Antibody variants against the sulfurtransferase-like protein YedF

The starting design is an antibody Fv that sits across helices and neighboring loops of YedF, a selenium metabolism protein from Planctomycetota. All structures and outcomes here are a model's predictions, unverified by measurement.

Target sequence: MARSCVESLGNKKRAAYTPDMSTLIVIKRTQLGEGDPALGQKVLGTFLRKAIAIDELTTIAFFNSGVQLTTAESPVLAELTMLEERGVDILPCGTCAEHYGITPAVGKISNMDDIIMEMNRATKIIDL

Starting design: VH: EVTLKESGPALVKPTQTLTLTCTFSGFSFSTTVVRIGWIRQPPGKALEWLANIFYDNPDFYNPSLKNRLTISKDTSKNQVVLTMTNMDPVDTATYYCARLSISEETVWGQGTMVTVSS VL: DIQMTQSPSSLSASVGDRVTITCLASEDVYEFLAWYQQKPGKAPKLLIYAADDLASGVPSRFSGSGSGTDYTLTISSLQPEDFATYYCQQFNPSLITFGGGTKVEIK

In silico complex, binder last:
Amino acid sequence: MARSCVESLGNKKRAAYTPDMSTLIVIKRTQLGEGDPALGQKVLGTFLRKAIAIDELTTIAFFNSGVQLTTAESPVLAELTMLEERGVDILPCGTCAEHYGITPAVGKISNMDDIIMEMNRATKIIDL
Amino acid sequence: EVTLKESGPALVKPTQTLTLTCTFSGFSFSTTVVRIGWIRQPPGKALEWLANIFYDNPDFYNPSLKNRLTISKDTSKNQVVLTMTNMDPVDTATYYCARLSISEETVWGQGTMVTVSS
Amino acid sequence: DIQMTQSPSSLSASVGDRVTITCLASEDVYEFLAWYQQKPGKAPKLLIYAADDLASGVPSRFSGSGSGTDYTLTISSLQPEDFATYYCQQFNPSLITFGGGTKVEIK
């Protein structure tokens, strides 16, 4: 689907001079913040259930232990699935996935080059 | 219009393997993030989920049945296939395939009745 | 595995009555819960998703509510076409569980 298209086949148009808007979320651990793991996991789940309200959210990238959140055993698997169904790219880092020996149950294995490209494209980055 | 249609045998003998095919239209695995699953319903009883298949992700199976189930896809034919081994009369049910979604995009096939008897 | 206990298993009501059906999950399902209507000989039809969001084309007399482990489907004014069995479903991509169903009979 073209981002800047508001043309006649739908409600999409191209804006010649409007910069592309995109928000990237970076997740680096299995919980939100440092502290009690049970609380951190609960708060992360709440955040992800509400994340669709974030303007122009296009991508969530995962590094380090955060890649474990994309597995079948993840406590946020349903949340990430909902976001993926709504068009958010779910991108666990391949090097990190290999280290942890995980197979994603949601999203698609990515690499540092592609994630850096998403970082360059993003107009806003939310680091968790 | 999204549609799904189940096909396979109406009658299976005990111990045989059941193979069911779901043929769908109005979407494809290659152009959409799509989850297709199989659900069964014995006559007069509740719905029971069997398995899901995703485009590039692991398949999931009902833990109580996973040793008997295999789900696969043929993206060029828009088909999903369920195989269930060692059928028993208690497996007599209507078998549905469905495009499964957390949101409102869930769509069910019409179902196919499979009877397991001698 | 998450167990879904649905009650009542059946009920009888008159046209115009308010009907409530409950679904109890064995653990928090975080509002990833759907309600389906199934008429005899037909596939289930989605009524409510995400616990309280009405699916397109579903009459506004249907509503969902709840959080945590306790969820409710309400039909505010029962109509003759609402004779059916109703199922709740929790959705986790790796494990899907249905309630046992509630048969609604019109007097």

Numbering is sequential along each chain. The light chain meets target Arg49 and the helix from Leu77 to Met82. Heavy-chain CDR-H1 and CDR-H3 reach target Glu84 and Glu85, while CDR-H2 lies along the target loop around Ala105. Each candidate makes one swap in the parent sequence, the best design so far.

1. What does heavy-chain P58V do in CDR-H2, where proline rests on target Thr103 and Ala105? The candidate ranks worse. The model cannot place it reliably, so contacts offer no explanation.

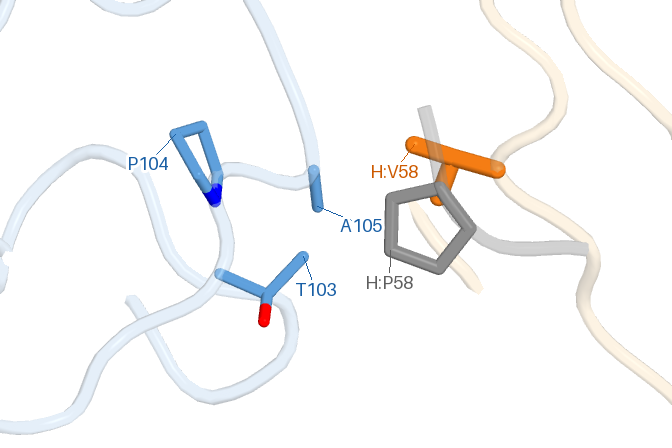
Heavy-chain P58V is overlaid on the parent's pose, with the old side chain gray, the new one orange, and target Thr103, Pro104 and Ala105 blue. Each close-up shows one of several predicted models, with close polar atoms joined by dashes; the discussion ignores those that don't recur across predictions.

2. How does heavy-chain D56N fare, replacing a CDR-H2 aspartate that grazes target Lys108? Predicted affinity increases, and this becomes the parent sequence. Asn56 remains peripheral, but heavy-chain Tyr55 gains a hydrogen bond to target Glu84 and packing against Lys108. Heavy-chain Asn57 loses contact with target Pro104 and Val106. Removing the charge may let the loop resettle.

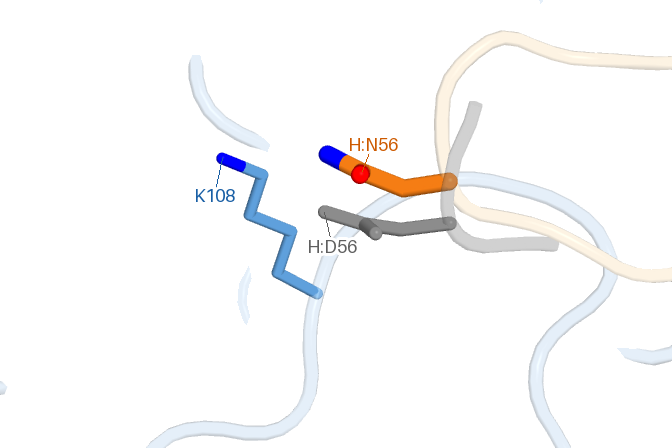
Heavy-chain D56N is shown beside target Lys108.

3. What follows from heavy-chain Y55T, at the tyrosine now touching target Glu84 and Lys108? The candidate ranks far worse and has no dependable pose. Threonine keeps a hydroxyl but probably lacks the ring's reach and packing surface.

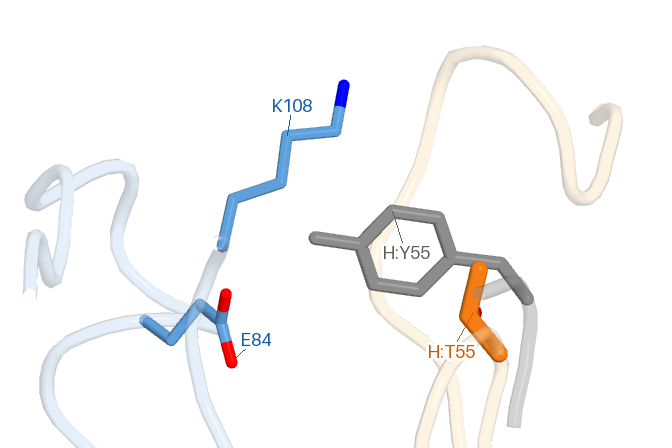
Heavy-chain Y55T appears with target Glu84 and Lys108.

4. How does heavy-chain S101N affect CDR-H3, where serine hydrogen-bonds to target Glu85? Predicted affinity is about the same, so the parent sequence stays. Asparagine lies against Glu85 without that bond, and heavy-chain Tyr55 loses its packing on target Lys108. Neither lost contact seems essential.

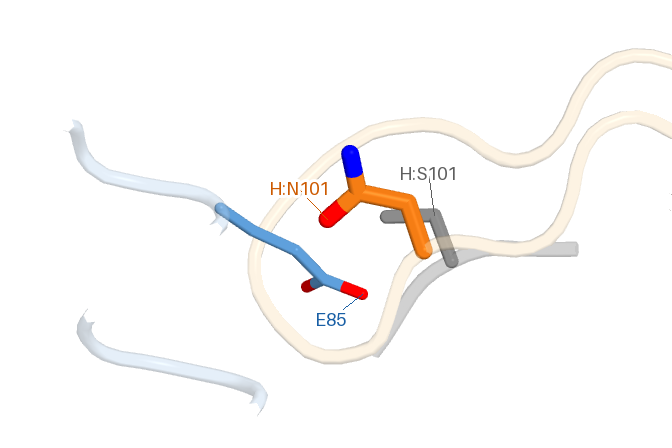
Heavy-chain S101N is drawn with target Glu85.

5. What happens with heavy-chain V33A, shortening a CDR-H1 valine that leans on target Glu84? The ranking holds steady, and valine is retained. Alanine still reaches Glu84, suggesting that a small side chain suffices, and heavy-chain Asn57 regains its hydrogen bond to the target Pro104 backbone.

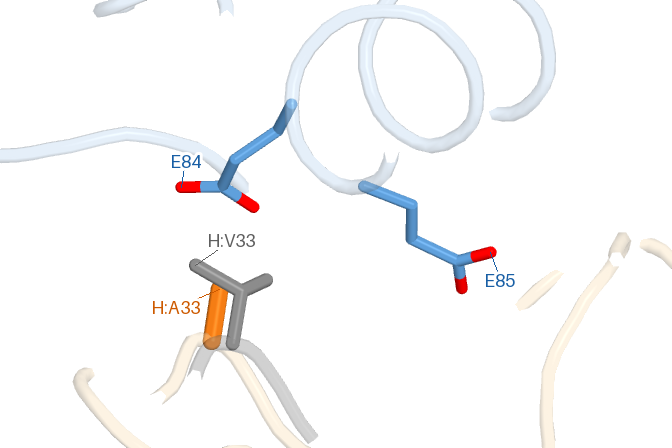
Heavy-chain V33A is shown with target Glu84 and Glu85.

6. What does heavy-chain N57Y do, where the parent's asparagine touches target Ala105 and hydrogen-bonds to its backbone? It is predicted to diminish binding sharply. No reliable pose emerges; the ring may be too large to fit against this loop.

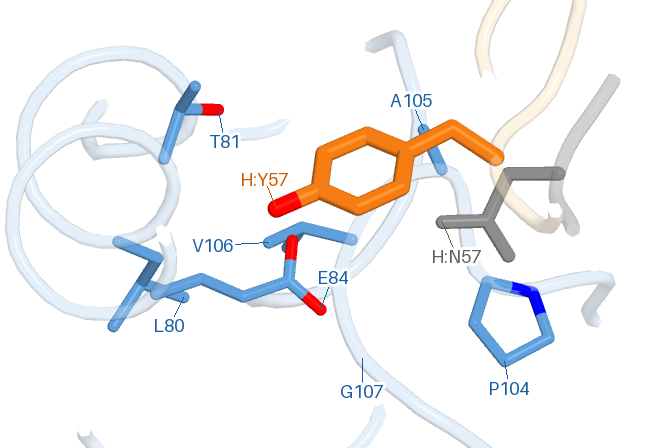
Heavy-chain N57Y is overlaid on the parent's pose near target Thr81, Glu84 and Pro104 through Gly107.

7. How does light-chain F32N fare, replacing a CDR-L1 ring that contacts target Arg49, Ala78, Glu79 and Met82? It underperforms badly in silico. Asparagine only brushes Arg49 and the antibody shifts, costing heavy-chain Tyr55 its packing on target Lys108 and heavy-chain Ile102 its backbone hydrogen bond to target Glu85. The ring probably steadies the whole interface.

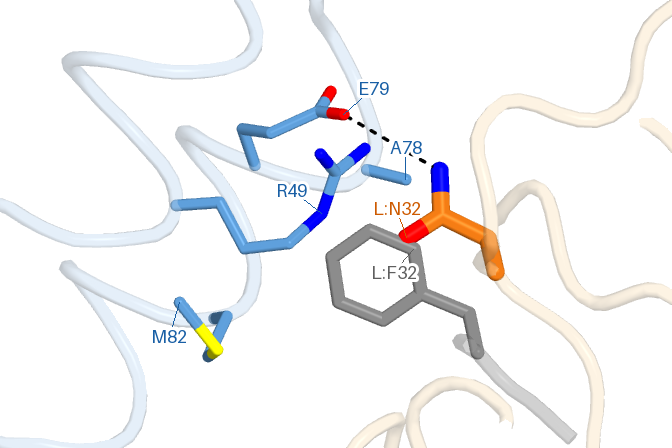
Light-chain F32N appears with target Arg49, Ala78, Glu79 and Met82.

8. What comes of heavy-chain I102S, at a CDR-H3 isoleucine covering target Ala78, Thr81 and Met82? It ranks about level and is not carried forward. Serine keeps the backbone hydrogen bond to target Glu85 and adds one from its side chain, perhaps offsetting the lost packing.

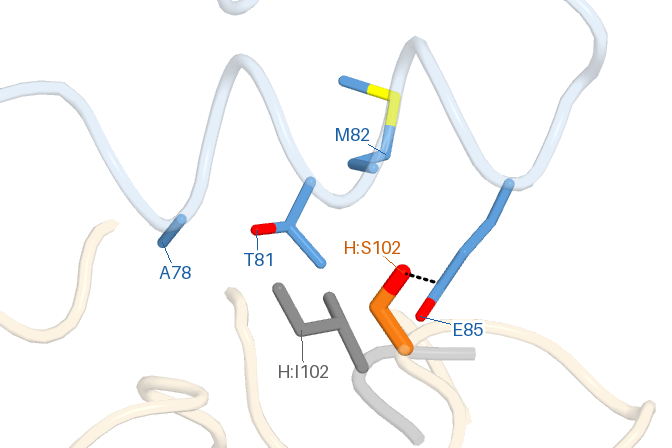
Heavy-chain I102S is drawn with target Ala78, Thr81, Met82 and Glu85.

9. What about heavy-chain N57F, again replacing the asparagine against target Ala105? It is computed to be strongly unfavorable, with no trustworthy pose. Both aromatic swaps fare poorly, which points to bulk or the lost amide rather than tyrosine's hydroxyl.

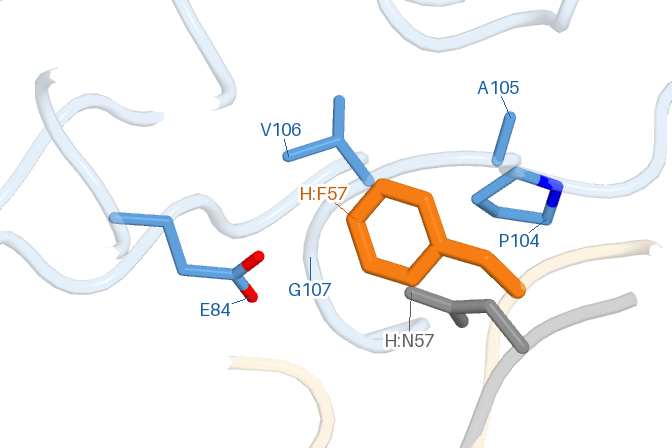
Heavy-chain N57F is overlaid on the parent's pose near target Glu84 and Pro104 through Gly107.

10. What does light-chain S94R do in CDR-L3, where serine skims target Ala72 and Leu77? Predicted affinity hardly moves, and serine stays. Arginine hydrogen-bonds to the Ala72 backbone, but ordering such a flexible side chain may cancel the benefit.

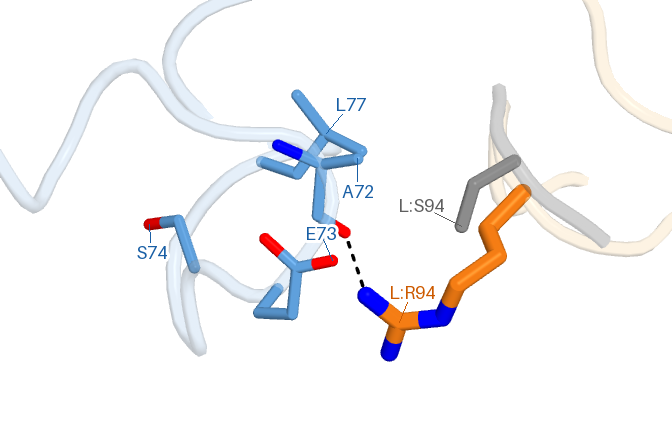
Light-chain S94R appears with target Ala72, Glu73, Ser74 and Leu77.

11. How does heavy-chain P58V fare alongside D56N, with proline still against target Thr103 and Ala105? It outperforms the parent sequence in silico and is carried forward. Valine touches only Ala105, and heavy-chain Tyr55 loses its packing on target Lys108. These contacts do not explain the gain, though the contrast with the first candidate suggests that the effect depends on heavy-chain position 56.

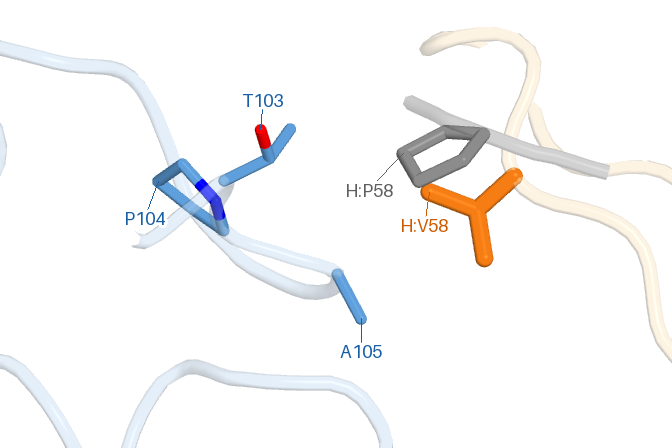
Heavy-chain P58V is shown with target Thr103, Pro104 and Ala105.

12. What follows from heavy-chain F54N, at a CDR-H2 ring that only just reaches target Ala105? It is predicted to boost binding and joins the parent sequence. Asn54 is equally peripheral, but heavy-chain Tyr55 returns to target Lys108, and heavy-chain Asn56 hydrogen-bonds to the target Gly107 backbone. Heavy-chain Arg35 loses its contact with target Thr81 and its salt bridges to Glu84 and Glu85. A better-seated CDR-H2 may outweigh those losses.

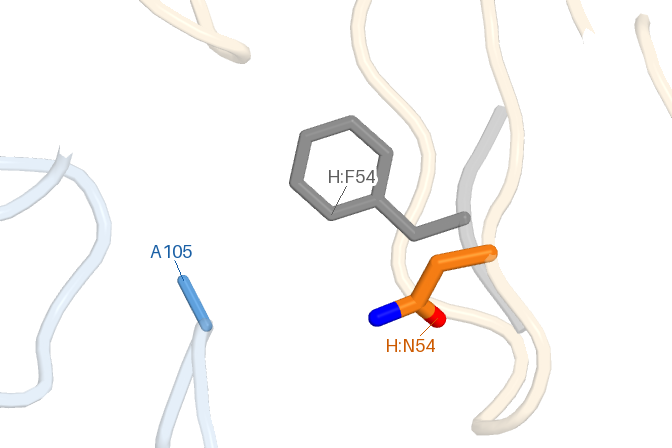
Heavy-chain F54N is drawn beside target Ala105.

13. What does heavy-chain N54I do at this same glancing contact with target Ala105? Predicted affinity decreases steeply. Yet isoleucine settles against Ala105, heavy-chain Arg35 recovers both salt bridges, and heavy-chain Tyr55 hydrogen-bonds to the target Gly107 backbone. The contacts leave the drop unexplained, though this position may prefer a small polar residue to either hydrophobic one.

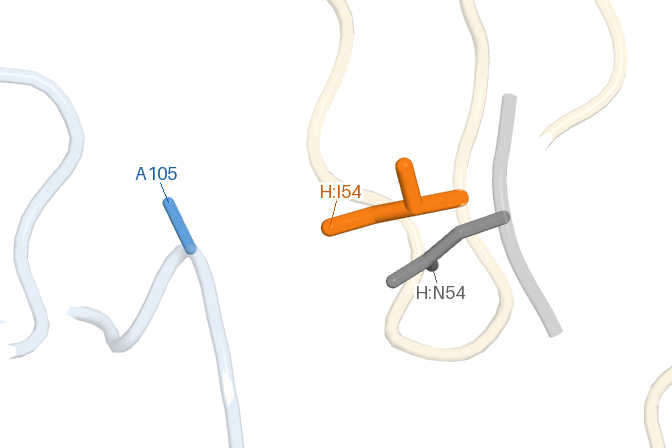
Heavy-chain N54I appears beside target Ala105.

14. How does light-chain F32K fare, replacing the ring on target Arg49, Ala78, Glu79 and Met82? It ranks far worse. Lysine forms a salt bridge with Glu79, and heavy-chain Ser103 hydrogen-bonds to target Arg86. As with asparagine here, losing the ring's broad packing is the likely cost.

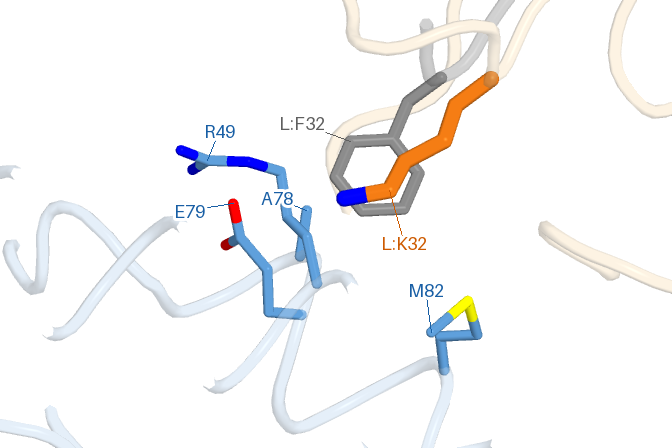
Light-chain F32K is shown with target Arg49, Ala78, Glu79 and Met82.

15. What happens with heavy-chain I102Y, where isoleucine lies on target Ala78, Thr81 and Met82? The swap is computed to be unfavorable. Tyrosine keeps the backbone hydrogen bond to target Glu85 but trades packing on Ala78 for Glu85. Since serine is tolerated, excess bulk seems the likelier problem.

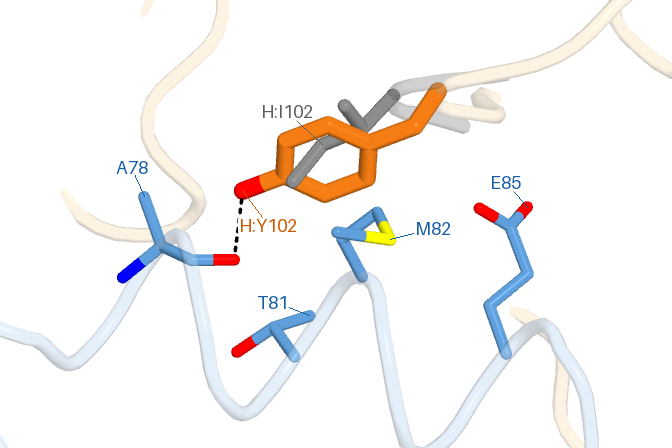
Heavy-chain I102Y is drawn with target Ala78, Thr81, Met82 and Glu85.

16. What comes of light-chain Y30F, at a CDR-L1 tyrosine resting on target Arg49? Predicted affinity is essentially unchanged, and tyrosine stays. Phenylalanine makes the same contact, so the hydroxyl appears dispensable.

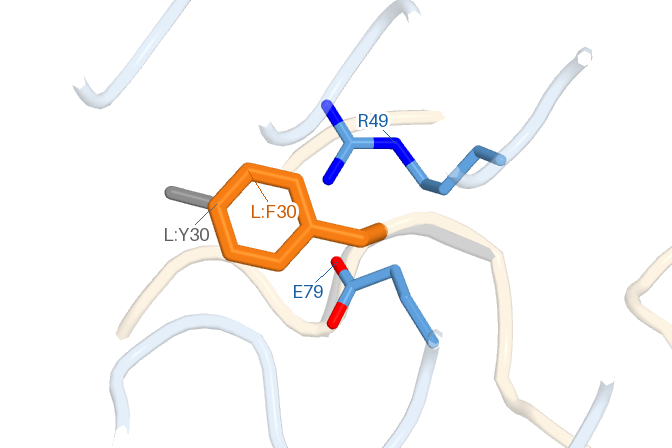
Light-chain Y30F appears with target Arg49 and Glu79.

17. What does light-chain S94A do at the serine bordering target Ala72 and Leu77? It ranks about even, leaving the parent sequence in place. Alanine makes the same faint contacts, consistent with a tolerant edge position.

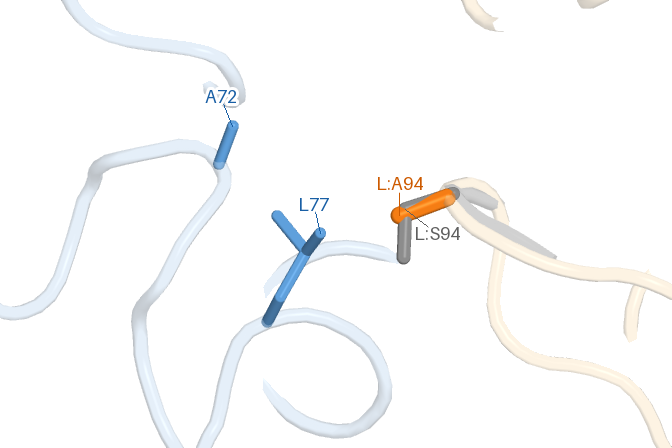
Light-chain S94A is shown with target Ala72 and Leu77.

The best design is candidate 12, carrying heavy-chain F54N, D56N and P58V. It ranks far better than the start, and its interface is predicted with confidence.

Final design: VH: EVTLKESGPALVKPTQTLTLTCTFSGFSFSTTVVRIGWIRQPPGKALEWLANINYNNVDFYNPSLKNRLTISKDTSKNQVVLTMTNMDPVDTATYYCARLSISEETVWGQGTMVTVSS VL: DIQMTQSPSSLSASVGDRVTITCLASEDVYEFLAWYQQKPGKAPKLLIYAADDLASGVPSRFSGSGSGTDYTLTISSLQPEDFATYYCQQFNPSLITFGGGTKVEIK

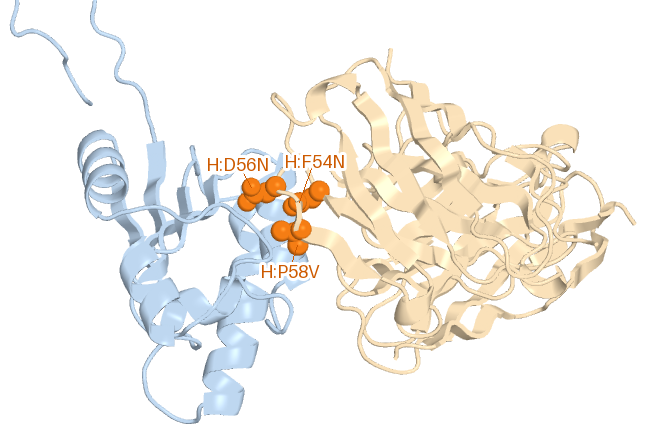
The final complex shows the target in pale blue, the antibody in pale orange, and side chains changed from the start as orange spheres.

Against this target, the predictions favor two aromatic anchors: light-chain Phe32 across target Arg49, Ala78, Glu79 and Met82, and heavy-chain Tyr55 between target Glu84 and Lys108. Along the target loop, they favor neutral amides at heavy-chain positions 54 and 56, with valine at 58 once Asn56 is present. Heavy-chain Val33, Ser101 and Ile102 and light-chain Pro93 line the target helix, while heavy-chain Phe60 covers target Ala72.

There is some latitude at heavy-chain positions 33 and 101 and light-chain position 94, and either tested ring serves at light-chain position 30. The predictions disfavor removing the anchors, placing aromatic rings at heavy-chain positions 57 or 102, or putting a large hydrophobic residue at heavy-chain position 54. An added salt bridge or hydrogen bond does not by itself ensure better predicted binding.